Interviewer: The target is dihydroorotate dehydrogenase from Rhodobacterales, with this sequence: MIIYKILRADEWAYLRDNGKSKGAPIDIEDGYIHFSTAETIVETANKYFKNEDDLMLLAFNDADFGKNLIYEKSRGNQLFPHLYEELNLDDALWIKPLPSKGNSHVFPKDLQ

The starting minibinder is: MKFKSEEDKKDFEKAVKRFIRFSGFFIKTLKKIEEEGKSEKLIKLAKIDGQIAIDSAEIILSFFQ

Predicted structure:
Amino acid sequence: MIIYKILRADEWAYLRDNGKSKGAPIDIEDGYIHFSTAETIVETANKYFKNEDDLMLLAFNDADFGKNLIYEKSRGNQLFPHLYEELNLDDALWIKPLPSKGNSHVFPKDLQ
Amino acid sequence: MKFKSEEDKKDFEKAVKRFIRFSGFFIKTLKKIEEEGKSEKLIKLAKIDGQIAIDSAEIILSFFQ
């Protein structure tokens, strides 16, 4: 299944420069990297990234992480992908800008 | 420069900002290739940053008719 990460401009710069990252500040604080699915990514953007520009959207295959990726209950009692290892640039299937428009963001068509 | 709407002005400004940022990343990666030689990682980064900069430039130019 395809899972998604939104990075702020400085977080993307760090990942591209170093090849790997412990994630955003909240990921570091929680001890795992937060991902979203196609079903949750719009709500995540609206809730945590509202009115933010210069965002990047990264896609990953959950199968590439093996046992280090665990789906755990989080907000709304839904299962969310949590990665218990560093984020690696080489694992990204694609990387695209996530432009803001109005109070929302413009996502690629046909997220899987 | 004059725009048909506030939305068009914001779209232009965002495209300019994105172009400047990704051109900077592209230049940085090209300098690394020149210094260290090609690698799969550096080529991948160059393609990502370069294509985003190209796409942003095309948006900018669409406003200059």

Designer: All structures and binding outcomes here are computed predictions, and none has been confirmed by experiment.

Interviewer: What does K32Q do in the binder's first helix?

Designer: The starting design has no reliable placement on the target, so K32's contacts are unknown. Predicted binding is about the same with a neutral amide replacing the charge, and the start remains the working design.

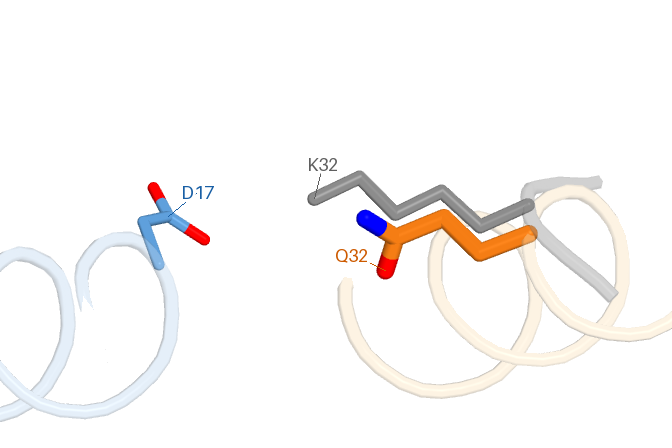
Binder mutation K32Q is shown with target D17, with the old side chain gray, the new one orange and target residues blue. Here and below, any dashes link polar atoms that lie close in one sampled model; only those that persist from model to model count as bonds in the text.

Interviewer: And E7D, in the same helix?

Designer: E7 has no known partner either. Shortening it while keeping its negative charge leaves predicted binding essentially unchanged, so E7 stays.

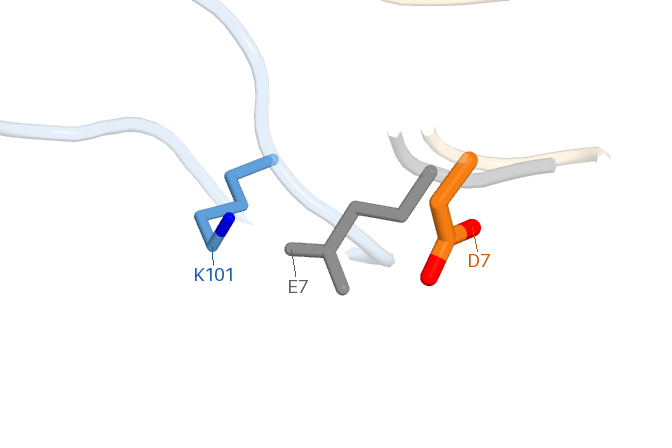
Binder mutation E7D is shown with target K101.

Interviewer: What about an aromatic ring at position 32, K32Y?

Designer: That variant is predicted to bind worse and is dropped. Since glutamine is tolerated, the bulky ring may matter more than the lost charge.

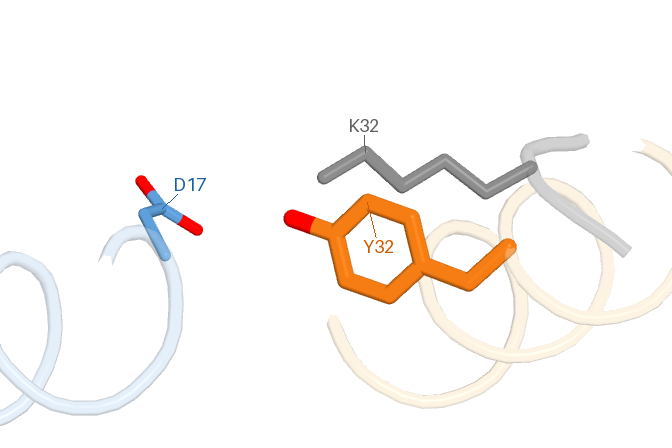
Binder mutation K32Y is shown with target D17.

Interviewer: How does L45Q fare in the second helix?

Designer: Predicted binding is weaker, so leucine stays. Its hydrophobic surface may be useful, though there are no trustworthy contacts to show how.

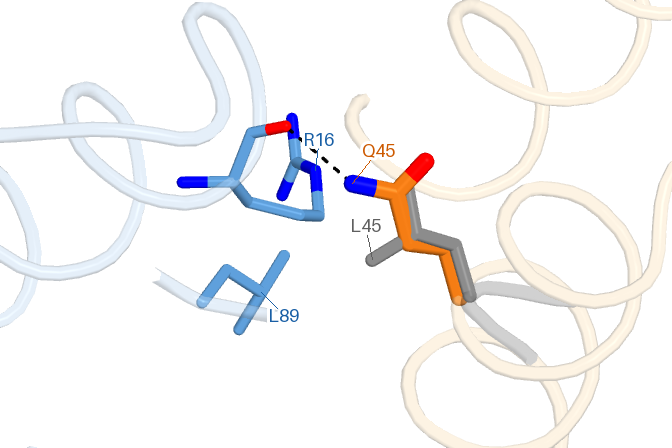
Binder mutation L45Q is shown with target R16 and L89.

Interviewer: And K28R/L45R, an arginine in each helix?

Designer: The pair reduces predicted binding and is set aside. That fits a preference for leucine at 45, but K28R could also contribute.

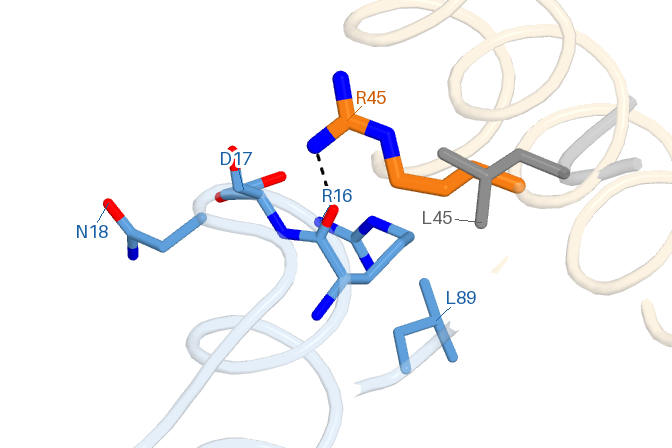
Binder mutation L45R is shown with target R16, D17, N18 and L89.

Interviewer: What happens with K17N in the first helix?

Designer: Predicted binding hardly moves, suggesting that this charge matters little in the starting design. The mutation is not kept.

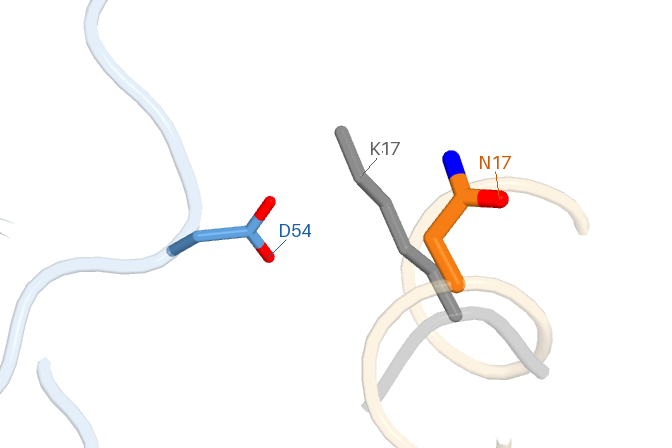
Binder mutation K17N is shown with target D54.

Interviewer: K14S/K44N replaces a lysine in each helix. What follows?

Designer: With these two smaller, neutral side chains, predicted binding is roughly unchanged. The working design keeps both lysines.

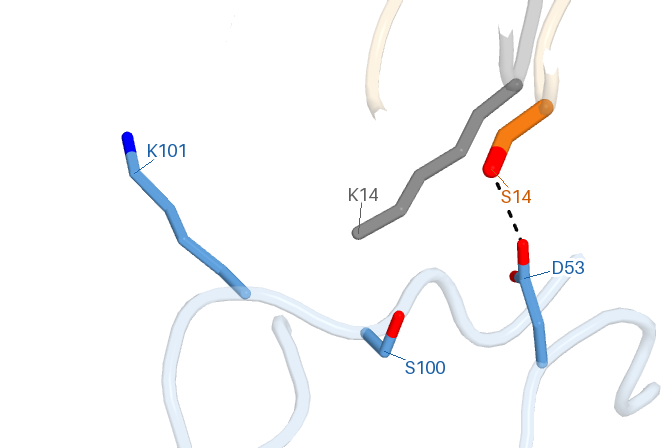
Binder mutation K14S is shown with target D53, S100 and K101.

Interviewer: What about D49Y in the second helix?

Designer: It is predicted to bind worse, so D49 stays. A small acid becomes a large aromatic residue, and either charge or size could be responsible.

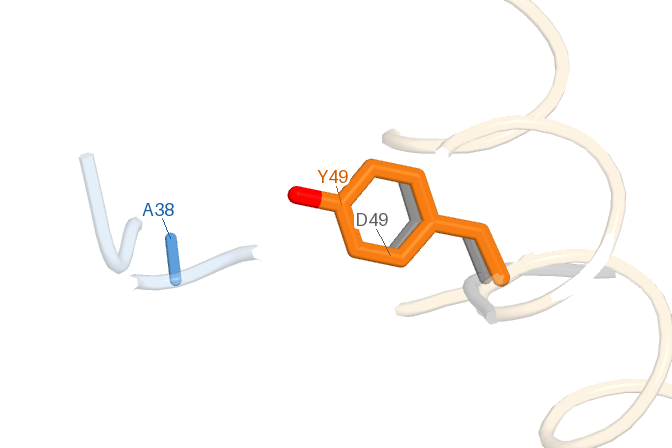
Binder mutation D49Y is shown with target A38, with the old binder overlaid on the new pose.

Interviewer: And K17H/D49A, with one mutation in each helix?

Designer: Predicted binding is reduced, and neither is kept. Loss of the aspartate is a plausible cause shared with D49Y, although the histidine's effect cannot be separated.

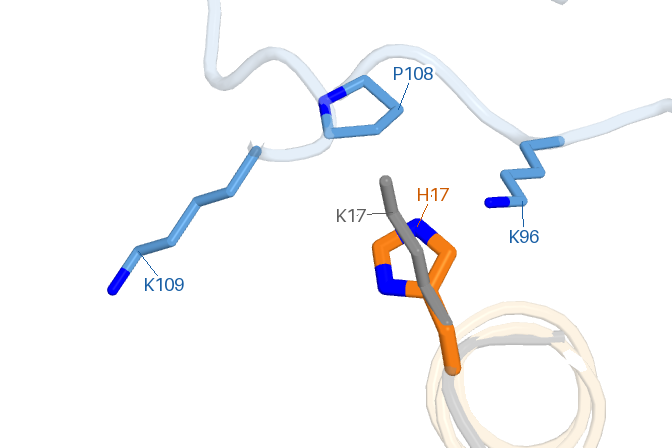
Binder mutation K17H is shown with target K96, P108 and K109, with the old binder overlaid on the new pose.

Interviewer: T29E adds an acid to the first helix. How does it do?

Designer: Predicted binding is weaker, so threonine remains. Without a dependable pose, contacts cannot explain why.

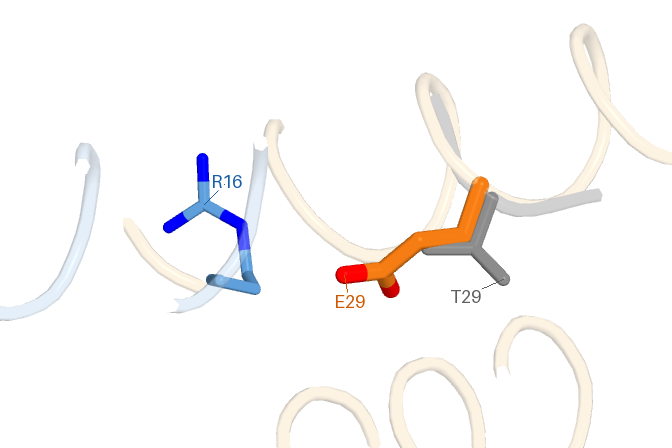
Binder mutation T29E is shown with target R16.

Interviewer: And the opposite charge, T29R?

Designer: This too is predicted to bind worse and is dropped. As both charges lose, the position may prefer a small, neutral side chain.

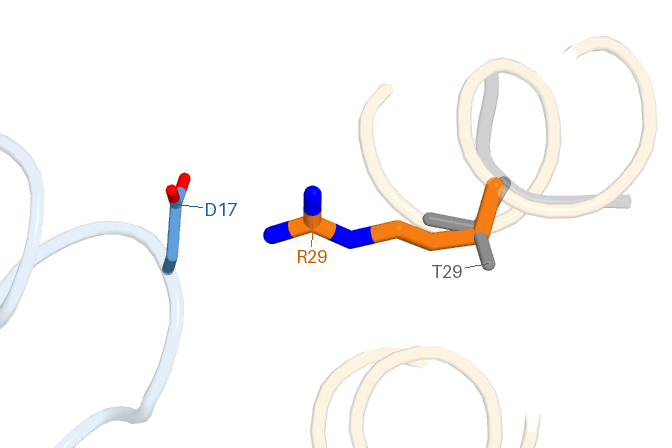
Binder mutation T29R is shown with target D17, with the old binder overlaid on the new pose.

Interviewer: F25Y adds a hydroxyl to a ring in the first helix. What is the result?

Designer: F25's contacts are likewise unknown. Predicted binding is far stronger, and this variant becomes the working design. The binder now has a credible pose, with its Y25 lying against target R16. Tyrosine may suit that spot by offering arginine a flat ring with a polar edge, though no specific hydrogen bond from the hydroxyl accounts for the gain.

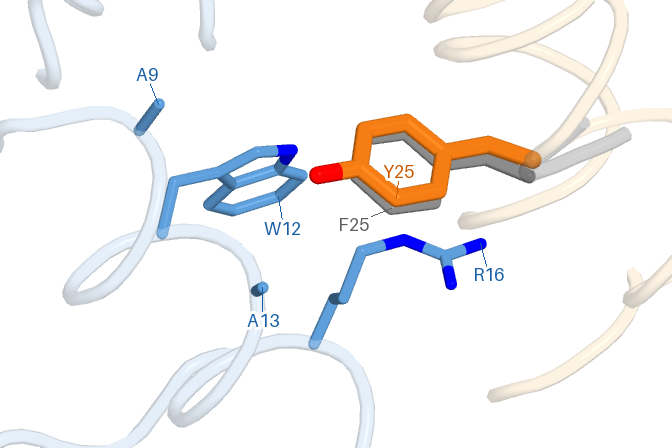
Binder mutation F25Y is shown with target A9, W12, A13 and R16.

Interviewer: What about R21M/F22V, nearby on that helix?

Designer: Beforehand, binder R21 forms a salt bridge with target D54, and binder F22 rests against target W12 and M56. Predicted binding is greatly improved, so both mutations join F25Y in the working design.

M21 sits against target A9 and D54, while V22 makes no lasting contact with the target. Elsewhere, binder E7 meets target G102, and binder D11 touches target K101 and hydrogen-bonds to the G102 backbone. Hydrogen bonds are lost from binder K14 to target S100, and from binder K44 to the backbone of target L89 and A92. A flexible nonpolar side chain and a smaller neighbor may let the helix settle differently, but neither mutation can be credited alone.

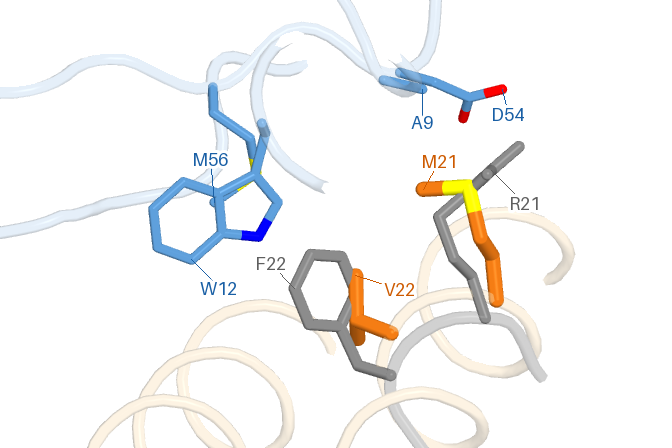
Binder mutations R21M/F22V are shown with target A9, W12, D54 and M56.

Interviewer: How does R18Q fare, also in the first helix?

Designer: Binder R18 touches target D54 and P97 and hydrogen-bonds to the backbone of target L55 and L98. The variant is predicted to bind far better and becomes the working design. Q18 keeps only the D54 contact and the L55 bond, while binder K17 gains a salt bridge to target D54. Perhaps the shorter, neutral amide fits this loop more easily and leaves its acid available to the lysine.

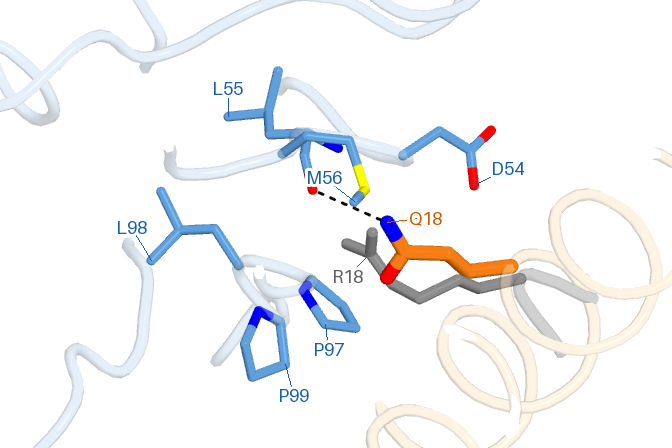
Binder mutation R18Q is shown with target D54, L55, M56, P97, L98 and P99.

Interviewer: What does T29D/I59G do?

Designer: Binder T29 hydrogen-bonds to target R16, and I59, in the binder's second helix, lies against target P97 and P99. Predicted binding is much weaker, and the pair is discarded. D29 makes a salt bridge with R16, but G59 has no stable target contact, and binder Y25 loses a backbone hydrogen bond to R16. Glycine removes nonpolar packing and may loosen the helix. The aspartate may also cost something, as the other charges at 29 do.

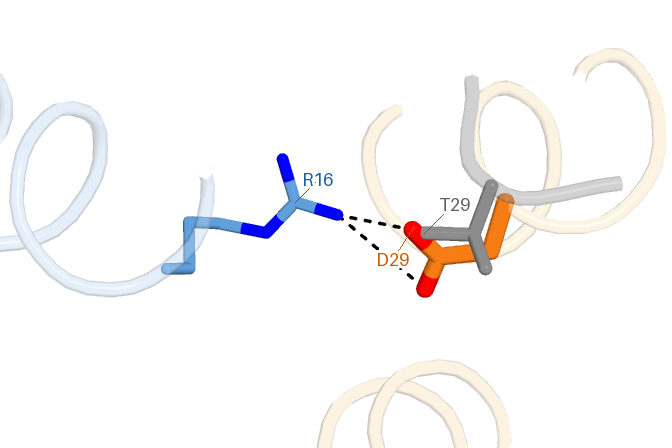
Binder mutation T29D is shown with target R16.

Interviewer: And E7K/D49E?

Designer: Binder E7 touches target G102, and binder D49 forms a salt bridge with target R16. Predicted binding is sharply reduced, so the working design stands. K7 still touches G102, and E49 keeps the bridge while also pressing against R16. However, binder Y25 loses its packing with target W12 and A13 and its backbone hydrogen bond to R16. The longer acid may disturb that patch, though the charge reversal at 7, near target K101, could also be responsible.

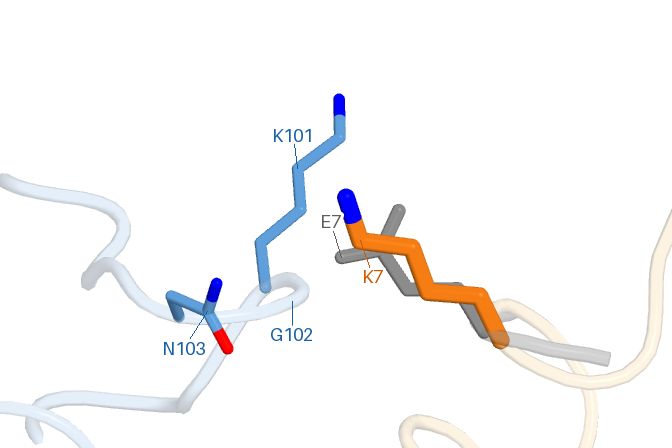
Binder mutation E7K is shown with target K101, G102 and N103.

Interviewer: Which design is best overall?

Designer: The one carrying R18Q/R21M/F22V/F25Y, which is predicted to bind far better than the start and has a confidently modelled interface: MKFKSEEDKKDFEKAVKQFIMVSGYFIKTLKKIEEEGKSEKLIKLAKIDGQIAIDSAEIILSFFQ

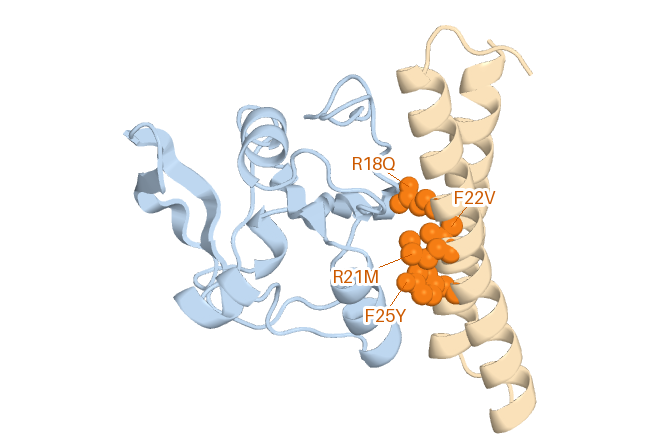
The whole final complex is shown with the target pale blue, the binder pale orange and side chains that differ from the start as orange spheres.

Interviewer: What does this target want from a binder?

Designer: The predictions favor tyrosine at binder position 25, against target W12, A13 and R16. Around that arginine, the binder also supplies a small hydrogen-bonding T29, a hydrophobic L45 and a short, acidic D49. At the target's D53 to L55 loop, they favor neutral Q18 and nonpolar M21, the latter introduced together with V22, while binder K14 and K17 pair with the acids.

The binder's second helix provides hydrophobic packing, with I48 on target W12 and L89, I52 on target W12, M56 and I95, and I59 on target P97 and P99. Binder E7 and D11 meet the target loop around G102, and binder K28 and K44 bridge to target D17 and D90. Most of these contacts are not tested individually.

The predictions argue against charge at binder position 29, a polar residue at 45, tyrosine at 32, replacing D49, and the pairs T29D/I59G and E7K/D49E, although that evidence comes from combined mutations or uncertain poses. They seem to favor overall fit above any one salt bridge, since a variant can gain a bridge while losing packing and be predicted to bind far worse.